# Mutating a minibinder against a Streptomyces DUF4352 protein

The target was a DUF4352 domain-containing protein from Streptomyces.

Target sequence: MDESDGSRAAGATTAIAYEQPVARGSVQPEEEFGSEQAGYVWAALEVKVCSTEGQEVYVNNTPWSLAYADGARVEPSSVTYGDFPRPEYPIGDTAVRVGDCVRGKIVFPVPGNQRPERVVYAPPSSDAVEWSVPSV

Starting binder: QSILEEIIEAVYYALKYGEDYHETFRLPGGILLIVDLKVRGTSNPILVLREFDPKEGRFIDERRIRARDFLRRFYRRLRRQ

Predicted complex (target, then binder):
């Protein structure tokens, strides 16, 4: 994972690592979301968000997405399973106190034969930040 | 009314009235489906669905989804007609 500029003035927002596919033994994306996701696999993006000043912030996985060279965007899985990789990044709103951080993995259902070009973090309260996903 | 339709309806009313929801359903093969939704004390309720196998005495699956995402995905199945 290339960190071109994951640290911002309000705190460090970091895309740490991307893994595709993730190893797990339970339901695959097609089984959960249907035939539109035939050939999809689970991928995990490890991220860290810190609050450094002002007031506490609330985080969840919804501002994170994967962007593909053909213009497609993939959102985090709306369902998490108990055997997804740990530590888990929050799916519900989680308070991050000033001076504190939250770190964890966000799981995405992705096409198994493609890698995303970029990771996008676009929270409603600030400018979007992007990271390049390394080629394999 | 199917188990899924019962859960969808229960989640809808739990969110509407701000009440927690818990129910256990019996699935084919003797598996228990345990459904939990905590609405009180949170602005973003998470629906938890667990499968328990009483023959083996263990949980065999767990799924969690934001309740609003669950309704967005499944609520159309409650249409009366």
């Amino acid at each position: 994972m290339d960190e071109s500029d994951g640290s911002r003035a309000a705190g460090a927002t970091t895309a740490i690592a991307y893994e595709q596919p993730v190893a797990r033994g339970s339901v695959q994306p097609e089984e959960e979301f249907g035939s539109e996701q035939a050939g999809y696999v689970w991928a995990a993006l490890e991220v860290k968000v810190c609050s450094t000043e002002g007031q506490e912030v609330y985080v969840n996985n919804t501002p994170w997405s994967l962007a593909y060279a053909d213009g497609a965007r993939v959102e985090p899985s709306s369902v998490t399973y108990g055997d997804f990789p740990r530590p888990e990044y929050p799916i519900g709103d989680t308070a991050v106190r000033v001076g504190d951080c939250v770190r964890g993995k966000i799981v995405f259902p992705v096409p198994g034969n493609q890698r995303p070009e970029r990771v996008v973090y676009a929270p409603p309260s600030s400018d979007a930040v992007e990271w390049s996903v390394p080629s394999v | 009314q199917s188990i899924l339709e019962e859960i969808i309806e229960a989640v809808y009313y739990a969110l509407k009235y701000g009440e927690d929801y818990h129910e256990t359903f019996r699935l084919p093969g003797g598996i228990l489906l345990i459904v939990d939704l905590k609405v009180r004390g949170t602005s973003n309720p998470i629906l938890v669905l667990r499968e328990f196998d009483p023959k083996e005495g263990r949980f065999i699956d767990e799924r969690r989804i934001r309740a609003r995402d669950f309704l967005r995905r499944f609520y159309r199945r409650l249409r009366r007609q």

All structures and binding effects described here came from computation rather than measurement.

## Strand 4 and the loop at 43 and 44

The first mutant carried R63N, in the binder's fourth strand, where the arginine lay against target V79 and Y81. Given R63N, the binder was expected to fall far short of the parent sequence, the best design so far, in binding the target. No reliable complex emerged. Asparagine generally suits strands poorly and may have unsettled this one, though no contacts were available to confirm that.

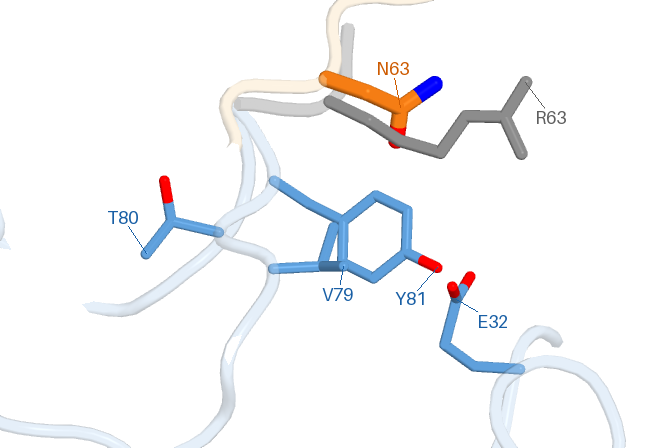
R63N near target E32, V79, T80 and Y81, with the old side chain gray, the new one orange and target residues blue. Here and below, any dashes link polar atoms that lie close in one sampled model; the text follows the consensus of the predictions, so the two can differ.

Next came S43P and R66Q. Binder S43 only grazed target D93, while R66 hydrogen-bonded to target N61 and the backbone of I91. When both went into the binder, predicted affinity fell sharply, and the placement on the target became uncertain. Proline restricts a loop and glutamine lacks arginine's reach, so either could have been responsible.

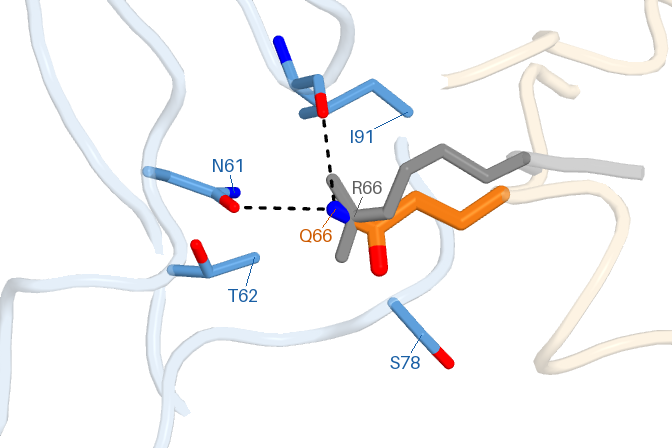
R66Q beside target N61, T62, S78 and I91.

N44H changed a binder loop residue that rested on target G92 and D93. With this mutation, the binder ended up binding far worse in the prediction and had no dependable docking position. A histidine ring may be too bulky so close to the target's backbone.

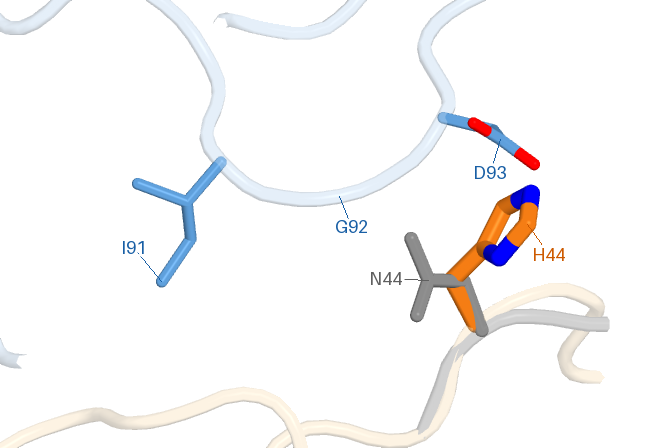
N44H overlaid on the parent's pose, near target I91, G92 and D93.

## Along strands 3 and 4

R63I and I65Y altered two binder residues that shared target V79, with R63 also touching Y81 and I65 touching S78. With the pair, the binder was expected to bind less tightly. I63 kept only Y81 and Y65 only V79. New contacts elsewhere, including a hydrogen bond from binder N44 to the target's I91 backbone, apparently did not compensate. Poorer packing along the strand was a plausible cause, but neither mutation was tried alone.

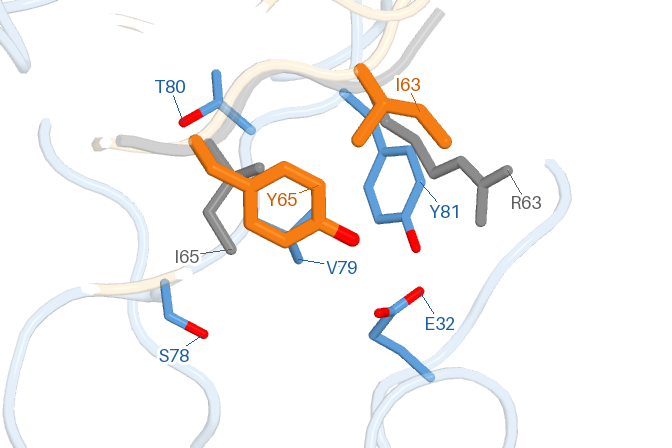
R63I and I65Y with target E32 and S78 through Y81.

R64Y and R73Y replaced two binder arginines. R64 paired its backbone with target T80 and formed a salt bridge with E88. R73, in helix 2, engaged both the charge and the backbone of target E32 and leaned on F33. This mutant was judged likely to bind much less avidly than the parent sequence, and it could not be placed with confidence. Tyrosine has no positive charge, so giving up both salt bridges was a likely reason.

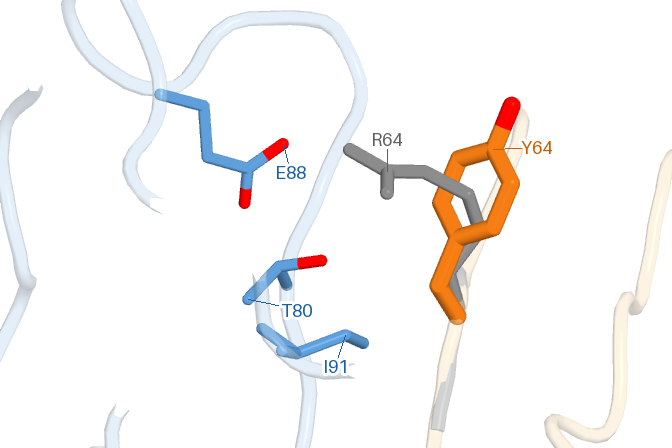
R64Y near target T80, E88 and I91.

I46L changed the residue in binder strand 3 that sat against target I91 and G92. Given I46L, the mutant was expected to trail the parent sequence by a wide margin, and no trustworthy arrangement was found. Leucine is the same size as isoleucine but branches farther from the backbone, which suggested that shape mattered here.

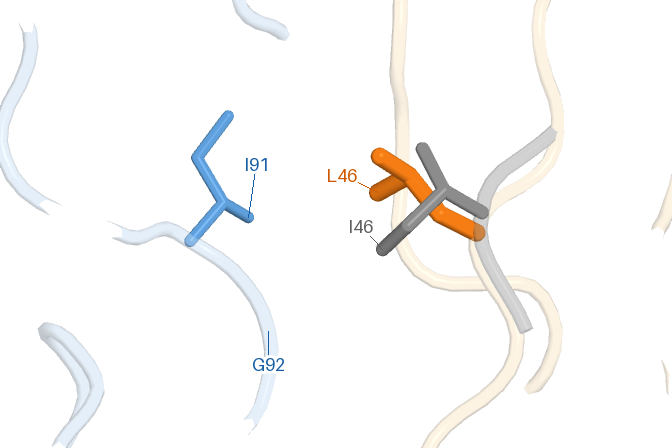
I46L next to target I91 and G92.

D61W and R63L followed. Binder D61 had only brushed target Y81, while R63 packed against V79 and Y81. Putting them into the binder lowered its predicted affinity. W61 found no lasting partner, and L63 kept both of the arginine's contacts, so the contacts offered little explanation.

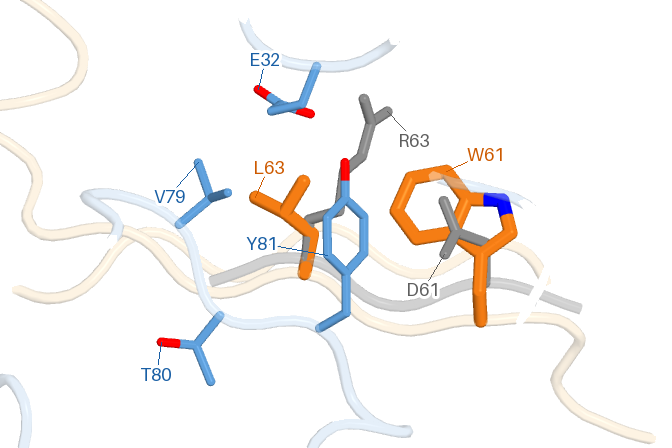
D61W and R63L with target E32, V79, T80 and Y81.

I46M returned to the binder's contact with target I91 and G92. As for this mutant, its computed binding was far worse, again without a convincing complex. Methionine is hydrophobic, but longer and unbranched. Like leucine, it lacks the branch beside the backbone, called a beta branch, that favors strands and may have suited this spot.

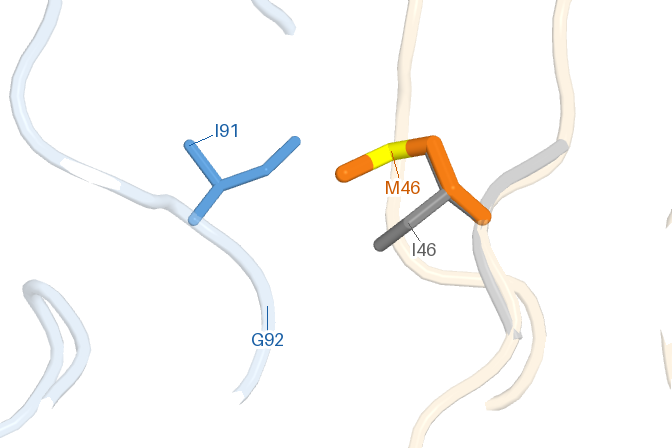
I46M overlaid on the parent's pose, beside target I91 and G92.

I46V and R63K then changed the binder residues facing target I91 and G92 and target V79 and Y81, respectively. With both, the binder was expected to bind more tightly, and this mutant became the parent sequence. V46 retained the beta branch and the I91 contact. K63 kept V79 and Y81 and added a salt bridge to target E32, while binder D69 settled against target S78. Either mutation, or their combination, could have produced the gain.

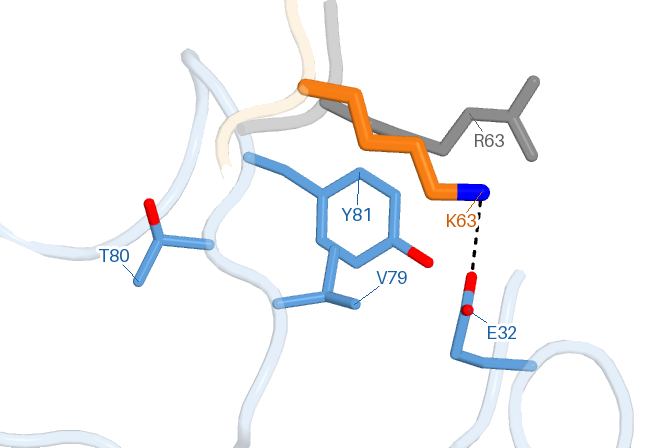
R63K among target E32, V79, T80 and Y81.

## Around target E88, I91 and D93, and binder helix 1

R64L replaced the binder arginine that bonded to the target's T80 backbone and paired with E88. The mutant was predicted to bind less avidly than the parent sequence. The backbone bond survived, since it needs no particular side chain, but the salt bridge disappeared. Binder N44 traded its G92 contact for a hydrogen bond to the I91 backbone, and R66 stopped packing on I91. The missing charge opposite E88 was the simplest explanation.

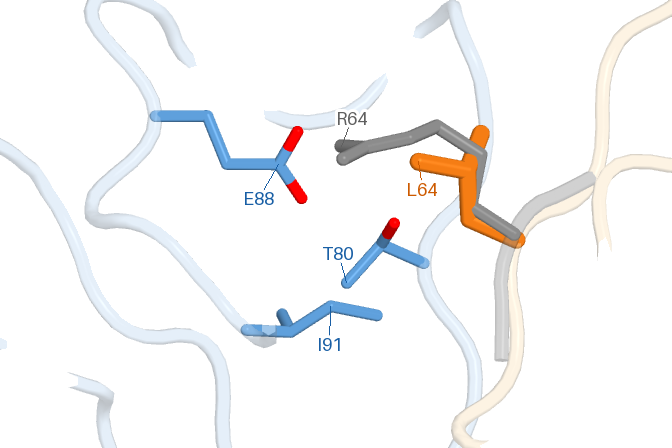
R64L near target T80, E88 and I91.

E6M lay in binder helix 1, where the glutamate had no persistent contact with the target. Given E6M, the mutant was expected to roughly equal the parent sequence, which was retained. Methionine also stayed clear of the target, and the loss of binder N44's contact with G92 seemed to matter little.

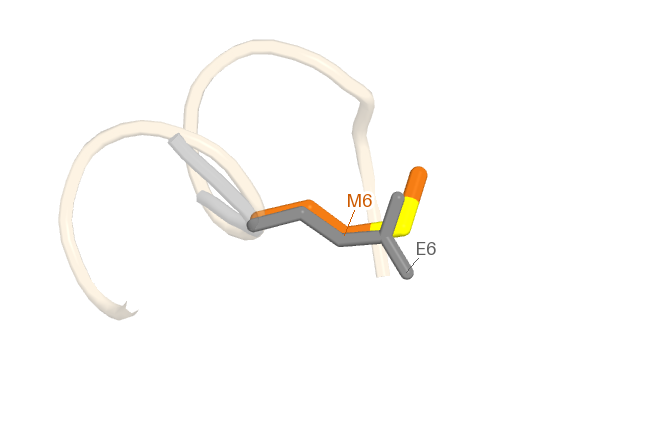
E6M, with no target residue close enough to be drawn.

V46N and R66F changed two binder residues that packed against target I91. R66 also hydrogen-bonded to that residue's backbone and to target N61. When both were introduced, predicted affinity dropped steeply, and no credible binding position remained. Asparagine put a polar group against a hydrophobic neighbor, and phenylalanine could not donate arginine's hydrogen bonds. Either might have sufficed.

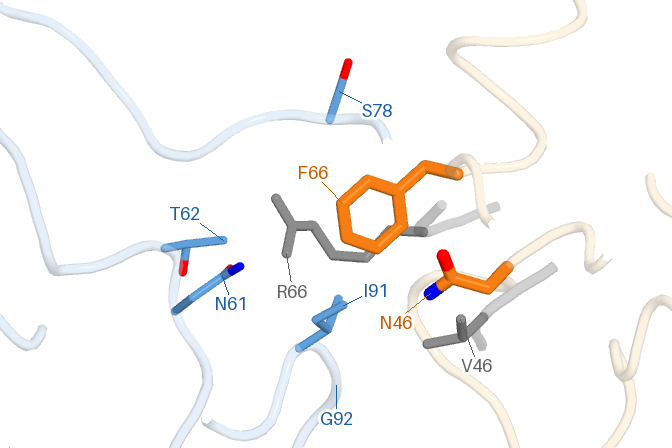
V46N and R66F with target N61, T62, S78, I91 and G92.

S43R changed the binder loop serine, which in this parent hydrogen-bonded to target D93. With S43R, the binder ended up binding better in the prediction, and the mutation joined I46V and R63K in the parent sequence. R43 formed a salt bridge with D93 and packed against both D93 and Y58. Binder N44 gained a hydrogen bond to D93 while leaving G92. A long, positive side chain probably helped by matching the aspartate's charge and reaching the tyrosine.

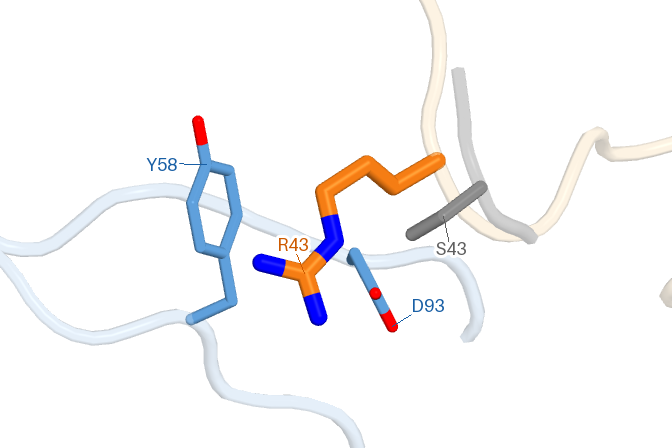
S43R beside target Y58 and D93.

## Strand 4, the loop and the helices

K63V and R64T replaced neighboring binder residues. K63 paired with target E32 and touched V79 and Y81, while R64 paired with E88 and bonded to the T80 backbone. With these mutations, the binder was expected to bind far less tightly. V63 touched only Y81, and T64 kept only the backbone bond. Contacts around binder R43, N44 and R66 also rearranged. Losing E88 probably contributed, as with R64L, but each mutation's share was unknown.

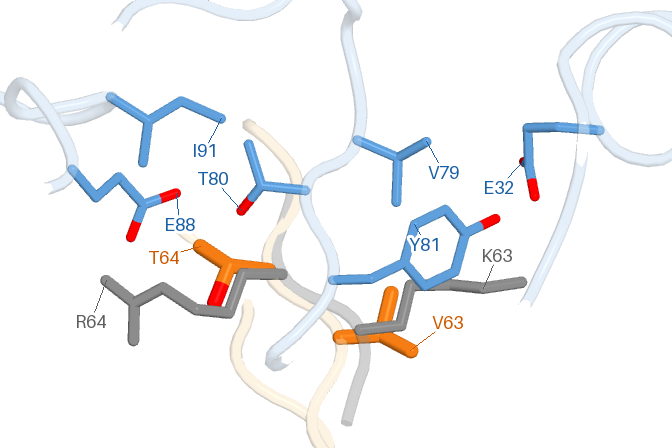
K63V and R64T with target E32, V79, Y81 and E88.

I8T and R76H fell in binder helices 1 and 2, at positions with no stable target contact. The mutant was judged likely to bind about as well as the parent sequence and was not carried forward. Neither new residue engaged the target, which probably explained the tolerance.

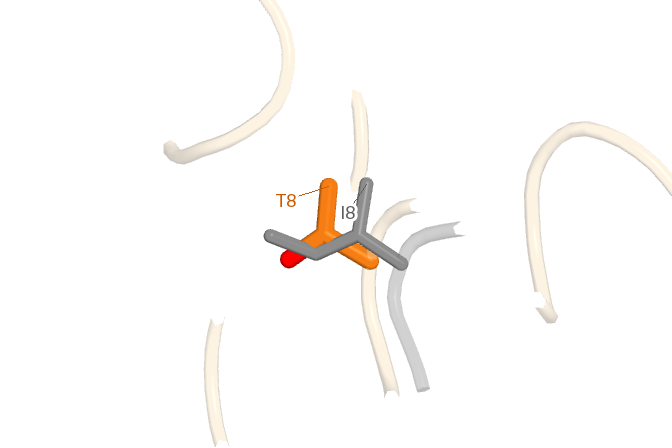
I8T, with no target residue near enough to show.

R43Y and R73Y replaced the binder arginines that paired with target D93 and E32 and packed on Y58 and F33, respectively. Given both, the mutant was expected to fall far below the parent sequence. Y43 still touched D93 and Y73 still bonded to the E32 backbone, but both salt bridges and both aromatic contacts vanished, along with binder N44's hydrogen bond to D93. These acidic patches appeared to favor positive charge, though the two losses could not be separated.

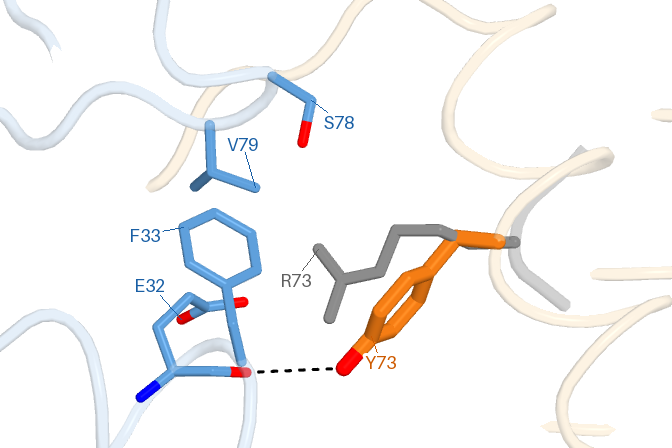
R73Y near target E32, F33, S78 and V79.

K63A and Y75M changed the binder lysine that contacted target E32, V79 and Y81, and a helix 2 tyrosine with no steady partner. When they went into the binder, predicted affinity held about level, and the parent sequence stayed. A63 touched only Y81, and M75 made no regular contact. The lysine's salt bridge therefore seemed dispensable, a reminder that a contact appearing alongside an improvement need not have caused it.

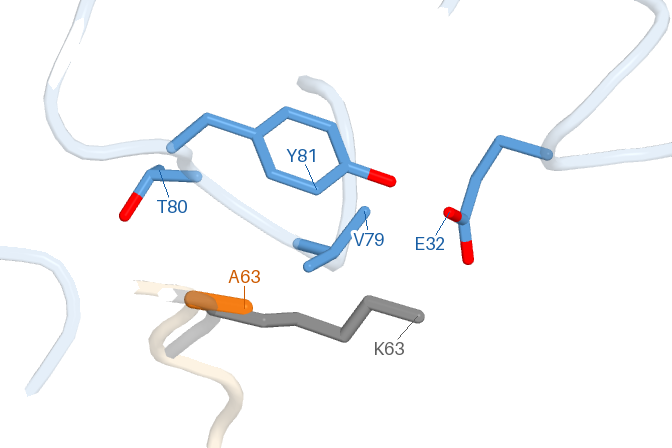
K63A with target E32, V79, T80 and Y81.

## The whole interface

The best design carried S43R, I46V and R63K. It was predicted to bind far better than the starting binder, with a confidently modelled interface.

Final binder: QSILEEIIEAVYYALKYGEDYHETFRLPGGILLIVDLKVRGTRNPVLVLREFDPKEGRFIDEKRIRARDFLRRFYRRLRRQ

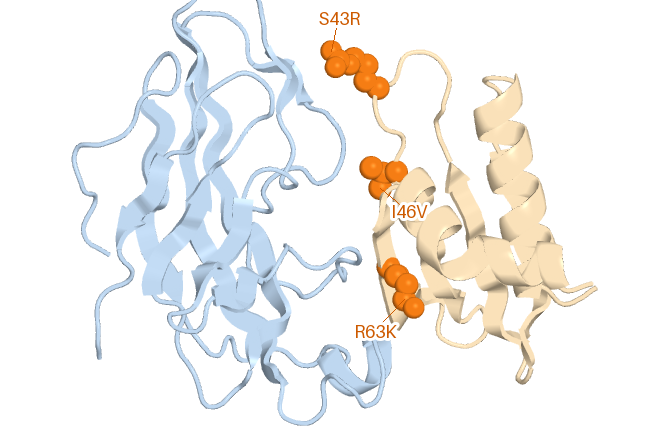
The final complex, with the target pale blue, the binder pale orange and side chains that differ from the start as orange spheres.

The predictions favored a binder strand whose backbone, at E62 and R64, paired with target G82 and T80, while I65 covered target S78 and V79. Around it, they favored arginines facing the target's acidic residues: binder R43 at D93, R64 at E88 and R73 at E32. Binder R66 supplied hydrogen bonds to target N61 and the I91 backbone. The evidence for R66 and R73 came only from double mutants.

Against target I91, binder position 46 did best with a beta-branched hydrophobic residue, valine or isoleucine, and position 44 did better with asparagine than histidine. Position 63 accommodated arginine, lysine or alanine, so neither charge nor length seemed essential there.

The predictions argued against leucine or methionine at 46, histidine at 44, asparagine at 63 and removing the charge at 64. Mutants with branched hydrophobic residues at 63 also fared worse, though each carried a second mutation. Helix mutations away from the target made little predicted difference.